# Shaping a minibinder against RsfS

The target is ribosomal silencing factor RsfS from Bacteroidota, a protein that keeps the ribosomal subunits from joining. The site spans strands, neighbouring loops and a helical stretch, mixing aromatic and aliphatic side chains with acidic ones.

Target sequence: MDKNKSSELSTRLSEVVVYGMQEKKANEIVRLDLRNINSSVSDYFVICHADSHIQAHAIAKSVEDEVYKAFGQDPQFKEGQGTGEWLILDFVDVVVHIFKKEQRTLYAIEDLWGDAQIQDFQSA

Starting binder sequence: MSILERILKFLERVLDIYEGSDDPSEYEVMSDMLRAIFRPLERFAAKKGLSISEEQRKEVREKVKDIKNYSEFKEAVDAIKEFIRELMKKEEKQ

The 94-residue binder meets the site with its first two helices. Every structure here, and every gain, loss or tie in binding, comes from computation rather than measurement. Each step applies one or more swaps to the working design, the best so far, and is judged against it. Swaps always name binder residues.

## Step 1: Arg13Val

If Arg13Val goes into the binder, is the complex more or less stable? Less stable, by prediction.

In helix 1, binder Arg13 hydrogen-bonds to the backbone of target Tyr107 and Ala108, forms a salt bridge with Asp111 and touches Leu112. Valine keeps no steady contact, probably because it is short and nonpolar. Arginine stays.

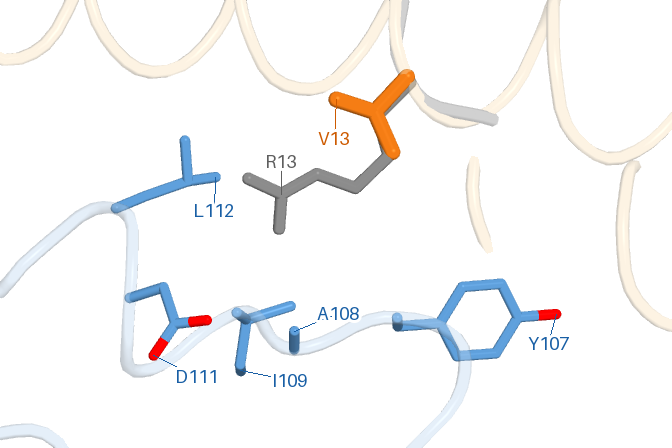
Arg13Val is shown with the old side chain gray, the new one orange, and target residues including Tyr107, Ala108 and Asp111 blue. These views use one predicted model apiece and draw its polar contacts as dashes; a bond that most other predictions lack is treated as absent in the text.

## Step 2: Glu28Thr

Does Glu28Thr improve recognition of the target? No; predicted recognition is about the same.

Both side chains rest against target Thr83 from helix 2, which suggests that this contact does not need glutamate's charge or length. The swap is not kept.

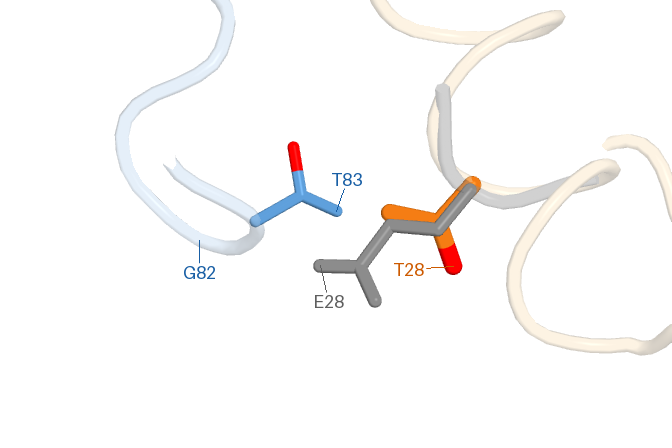
Glu28Thr appears beside target Gly82 and Thr83.

## Step 3: Pro40Leu

Is Pro40Leu a good or bad idea for binding? A good idea: predicted affinity rises.

Proline and leucine both meet target Phe77, so that contact alone does not explain the gain. Leucine suits a helix better and may let helix 2 settle differently. Binder Val29 and Met30 now reach target Tyr107, and binder Ala36 trades target Glu79 for Phe77, although helix 1 loses some packing. Pro40Leu joins the working design.

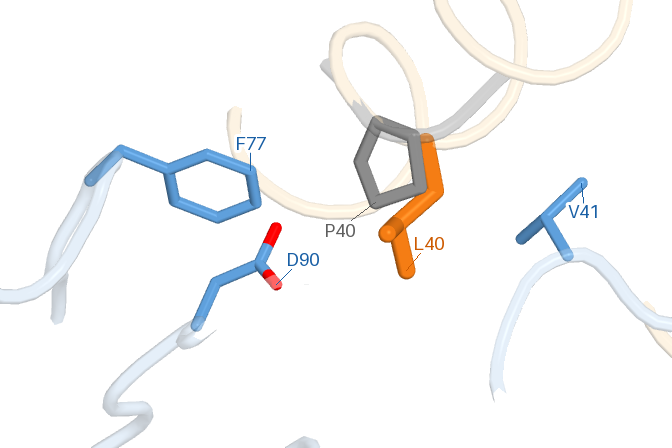
Pro40Leu is drawn with target Val41, Phe77 and Asp90.

## Step 4: Ala36Gln + Lys58Glu

Can you order Ala36Gln + Lys58Glu without worrying about losing binding? No, binding is expected to drop.

Binder Ala36 touches target Phe77, whereas glutamine meets Ile88 and hydrogen-bonds to Asp90. Binder position 58, in helix 3, has no steady target contact either way. Burying a polar amide or reversing a charge could be costly, but the effects cannot be separated. Neither swap stays.

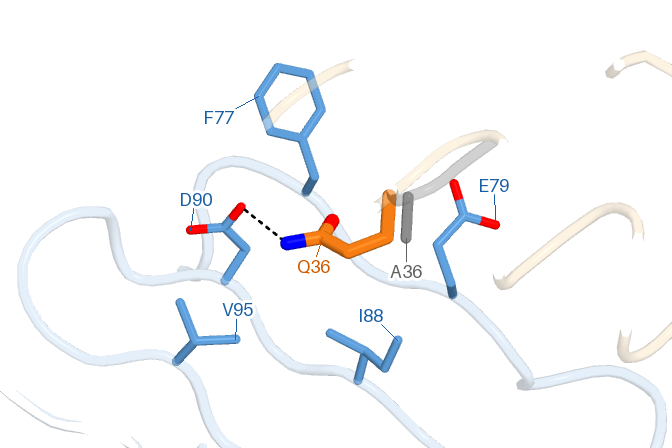
Ala36Gln sits among target Phe77, Ile88 and Asp90.

## Step 5: Phe10Arg

What does Phe10Arg do to affinity for the target? It lowers predicted affinity sharply.

From helix 1, binder Phe10 nestles against target Trp86, Ile109 and Leu112. Arginine replaces this packing with a hydrogen bond to the target's Tyr107 backbone, and binder Arg6 loses its salt bridge to target Asp115. A charged group seems ill suited to this hydrophobic patch. Phenylalanine stays.

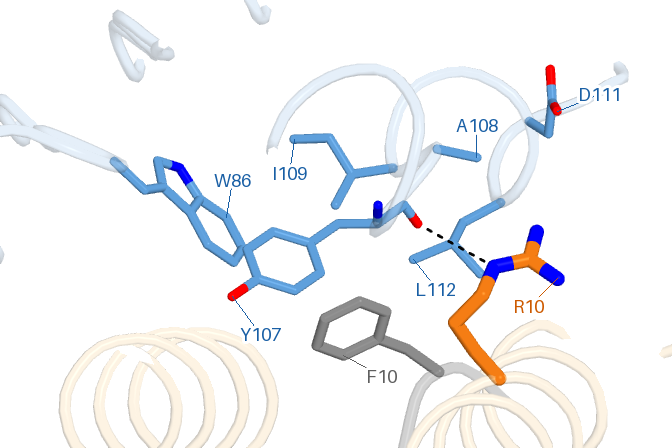
Phe10Arg is shown with target Trp86, Tyr107, Ile109 and Leu112.

## Step 6: Arg43Tyr

After Arg43Tyr, how well does the binder bind? Far less well, the prediction says.

In helix 2, binder Arg43 hydrogen-bonds to target Gln76, forms a salt bridge with Asp90 and leans on Val92. Tyrosine lies against target Phe77 and Val92 but makes neither polar link. Aromatic packing apparently cannot replace them, and the swap is dropped.

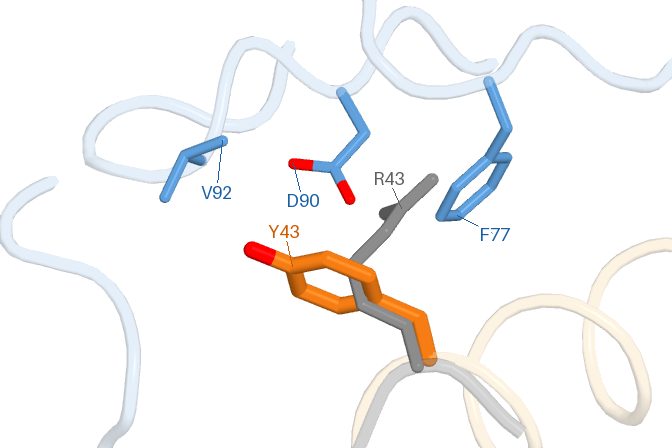
Arg43Tyr appears with target Phe77, Asp90 and Val92, the old binder laid onto the new pose.

## Step 7: Lys93Ala

Would Lys93Ala make the complex more or less stable? It is computed to be about equally stable.

Binder position 93 lies in helix 4, near the chain's end, where neither residue steadily touches the target. That fits the tie, and the working design is unchanged.

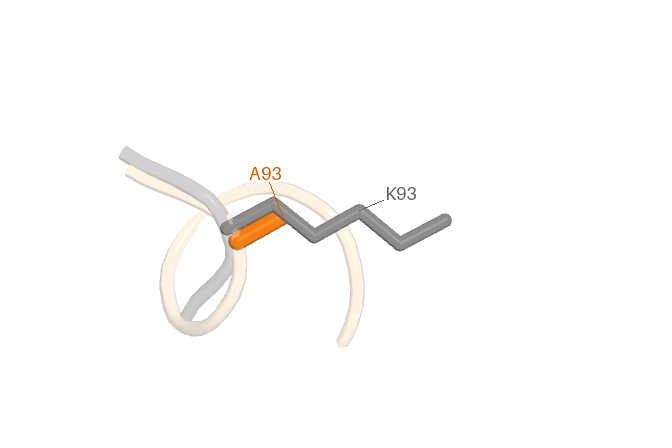
Lys93Ala is shown with no target residue close enough to draw.

## Step 8: Phe10Arg + Lys47Arg

Does Phe10Arg + Lys47Arg give better recognition of the target? No, modelled recognition worsens greatly.

Binder Arg10 again exchanges hydrophobic packing for backbone hydrogen bonding, and the pose shifts. In helix 2, binder Lys47 bonds to the backbone of target Ser40, while its replacement touches Val41 and Ser42 and forms salt bridges with Asp43 and Asp93. Given step 5, Phe10Arg is probably enough to explain the loss. The pair is set aside.

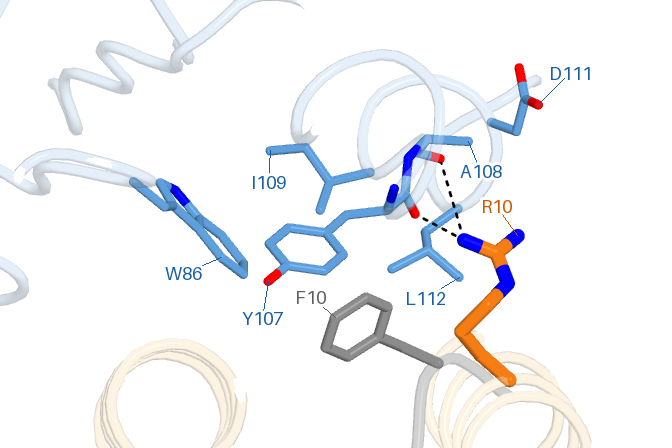
Phe10Arg is drawn near target Trp86, Tyr107, Ala108 and Leu112.

## Step 9: Ala36Ile

Ala36Ile: good idea or bad idea for binding? Neither, really; predicted binding holds steady.

Isoleucine exchanges alanine's contact with target Phe77 for Glu79, Trp86 and Ile88, so there is room for a larger side chain. However, binder Phe10 loses target Trp86 while gaining Tyr107, and such trades may cancel out. Alanine stays.

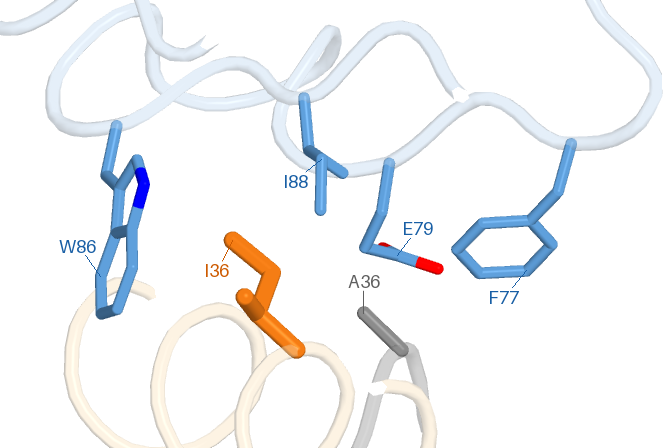
Ala36Ile sits beside target Phe77, Glu79, Trp86 and Ile88.

## Step 10: Phe44Tyr

Can you order Phe44Tyr without fear of weaker binding? Yes, binding is predicted to hold steady.

Either ring reaches from helix 2 to target Val41, and the added hydroxyl finds no hydrogen-bond partner on the target. The working design keeps phenylalanine.

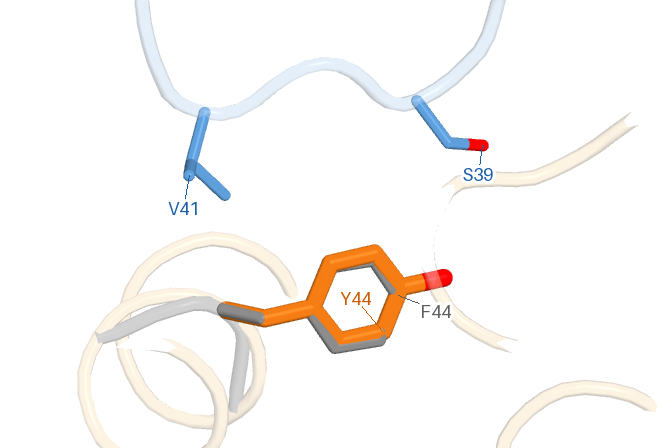
Phe44Tyr appears with target Ser39 and Val41.

## Step 11: Arg43Tyr + Lys47Arg

What happens to affinity with Arg43Tyr + Lys47Arg? Computed affinity falls.

Binder Tyr43 meets target Gln76 and Phe77, bonding to the former's backbone, but lacks the salt bridge to Asp90. Binder Arg47 gives up lysine's bond to target Ser40 and takes over Asp90 and Val92. That may be why the loss is milder than with Arg43Tyr alone. The pair is not kept.

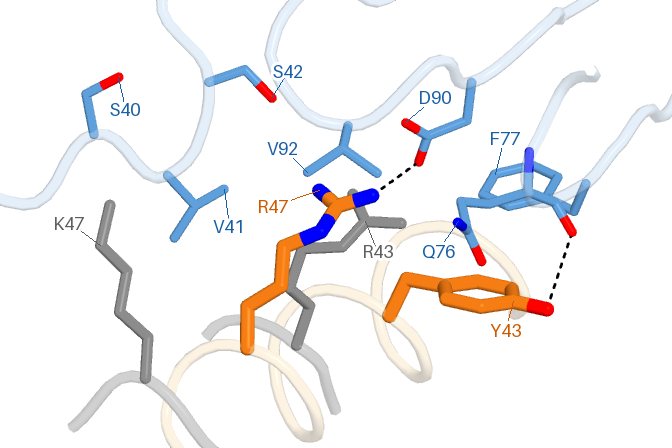
Arg43Tyr + Lys47Arg is shown with target Ser40, Gln76, Phe77, Asp90 and Val92.

## Step 12: Phe10Arg + Arg43Tyr

With Phe10Arg + Arg43Tyr, how well does the binder bind? Much less well than before, by prediction.

The pose shifts. Binder Arg10 abandons phenylalanine's partners for target Tyr107 and the Leu106 backbone. Binder Tyr43 touches target Phe45 and Val95, with a hydrogen bond to Asp90 replacing the salt bridge. Each swap is damaging alone, and neither rescues the other. Both are dropped.

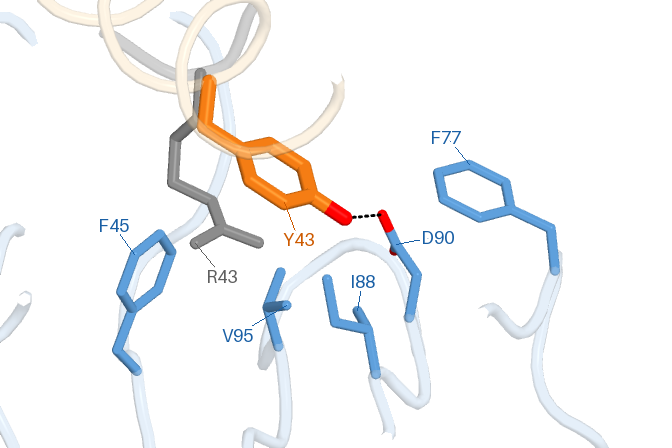
Arg43Tyr is drawn with target Phe45, Asp90 and Val95, the old binder laid onto the new pose.

## Step 13: Met30Ala + Lys47Arg

If Met30Ala + Lys47Arg goes in, is the complex more or less stable? More stable, as modelled.

Binder Arg47 bonds to the backbone of target Val41 instead of Ser40 and adds a salt bridge with Asp93. In helix 2, binder Ala30 loses methionine's contact with target Tyr107, while binder Phe10, Ile17 and Met33 gain contact with that ring. The charge pair, the repacking or both may help; neither swap is tested alone. Both join Pro40Leu in the working design.

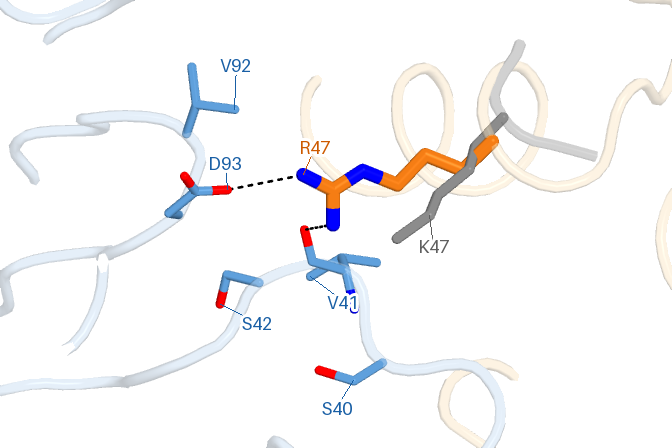
Lys47Arg appears beside target Ser40, Val41 and Asp93.

## Step 14: Phe10Val

Does Phe10Val improve recognition of RsfS? No, predicted recognition becomes far worse.

Binder Phe10 now touches target Trp86, Tyr107, Ile109 and Leu112, while valine reaches only Leu112. Being hydrophobic is apparently not enough without the size to span this patch. Phenylalanine stays.

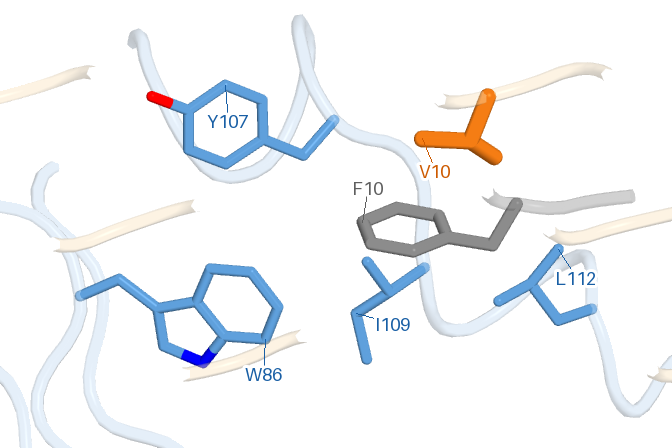
Phe10Val is shown among target Trp86, Tyr107, Ile109 and Leu112.

## Step 15: Arg35Asn + Arg47Ser

Is Arg35Asn + Arg47Ser a good or bad idea for binding? A bad idea: computed binding drops.

In helix 2, binder Arg35 pairs with target Glu79, and binder Arg47 with target Asp93. Asparagine only grazes target Glu79, and serine only brushes target Ser40, losing the bond to Val41 too. The missing salt bridges plausibly matter, though each swap's share is unknown. Both arginines stay.

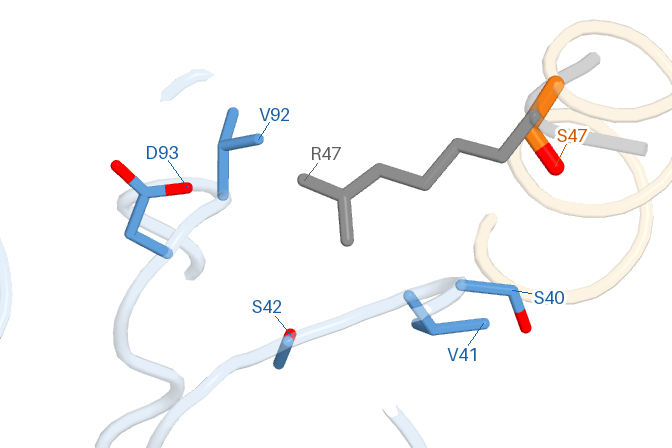
Arg47Ser is drawn with target Ser40, Val41 and Asp93.

## Step 16: Arg43Trp

Can you order Arg43Trp and expect to keep binding? No, a large drop is predicted.

Tryptophan lies against target Val41 and Phe77 and hydrogen-bonds to Asp90, but loses arginine's salt bridge and its bond to target Gln76. As with tyrosine, a neutral ring seems a poor substitute for a positive charge here. The swap is dropped.

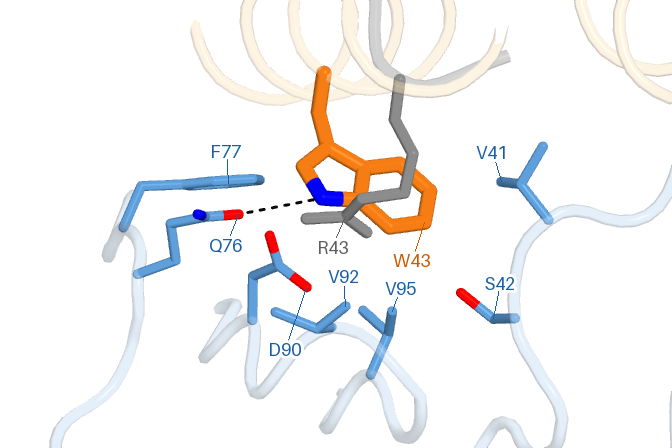
Arg43Trp sits near target Val41, Gln76, Phe77 and Asp90.

## Step 17: Phe44Tyr

What does Phe44Tyr do to affinity in the current working design? It leaves predicted affinity about unchanged.

This time tyrosine touches target Ser40 in place of Val41. Together with step 10, this suggests that the loop accepts either ring. Phenylalanine remains.

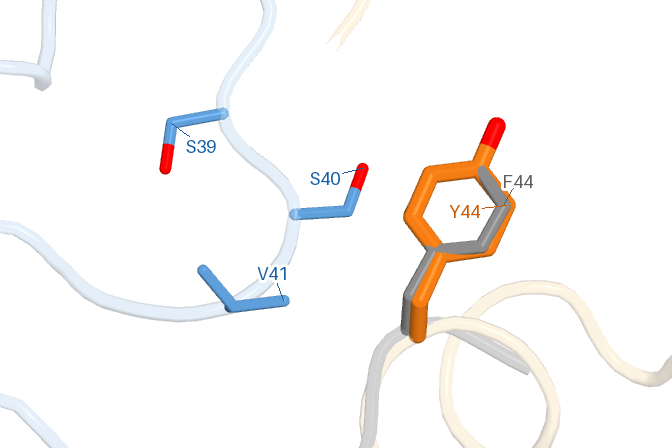
Phe44Tyr appears beside target Ser39, Ser40 and Val41.

## Step 18: Phe10Trp + Glu28Leu

After Phe10Trp + Glu28Leu, how well does the binder bind? It is expected to bind far less well.

Binder Leu28 touches target Thr83, as glutamate does. Binder Trp10 keeps target Trp86, Tyr107 and Leu112 and bonds to the Tyr107 backbone, but misses Ile109. Binder Lys9, Arg13 and Ile17 also lose contacts. The larger ring may unsettle helix 1, although neither swap is tested alone. Neither is kept.

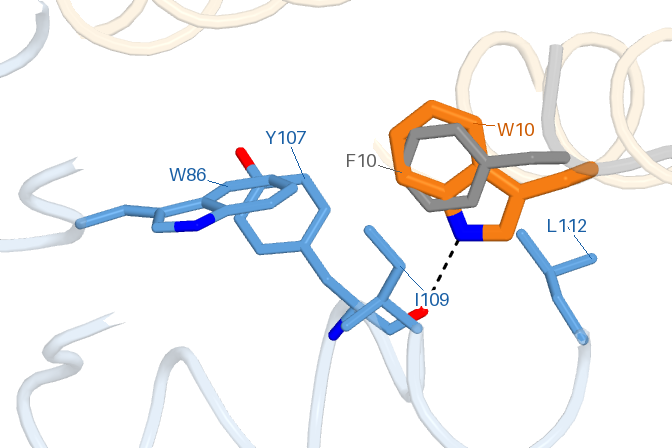
Phe10Trp is shown with target Trp86, Tyr107, Ile109 and Leu112.

## The resulting design

The best design overall carries Met30Ala + Pro40Leu + Lys47Arg. It is predicted to bind far better than the starting binder, and its interface is modelled with confidence.

Final binder sequence: MSILERILKFLERVLDIYEGSDDPSEYEVASDMLRAIFRLLERFAARKGLSISEEQRKEVREKVKDIKNYSEFKEAVDAIKEFIRELMKKEEKQ

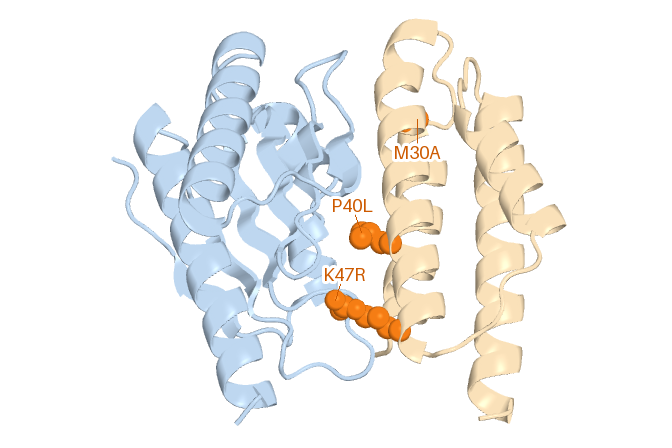
The whole final complex shows the target pale blue, the binder pale orange, and the side chains changed from the start as orange spheres.

## What RsfS wants from a binder

On helix 1, the predictions favor phenylalanine at binder position 10, set against target Trp86, Tyr107, Ile109 and Leu112. Beside it they favor binder Arg13, whose long polar side chain reaches the target backbone.

On helix 2, they favor positive charges facing the target's acids. The clearest case is binder Arg43 with target Asp90. Binder Arg35 and Arg47, facing target Glu79 and Asp93, draw support from paired swaps only, as does binder Ala30. Leucine is preferred to proline at binder position 40, where it ends up against target Val41 and Phe77.

The binder tolerates Thr28, Ile36, Tyr44 and Ala93 without predicted gain. The predictions argue against a charged or small side chain at binder position 10, valine at 13 and aromatic rings at 43. Less certainly, they also disfavor tryptophan at 10, glutamine at 36 and short neutral residues at 35 and 47.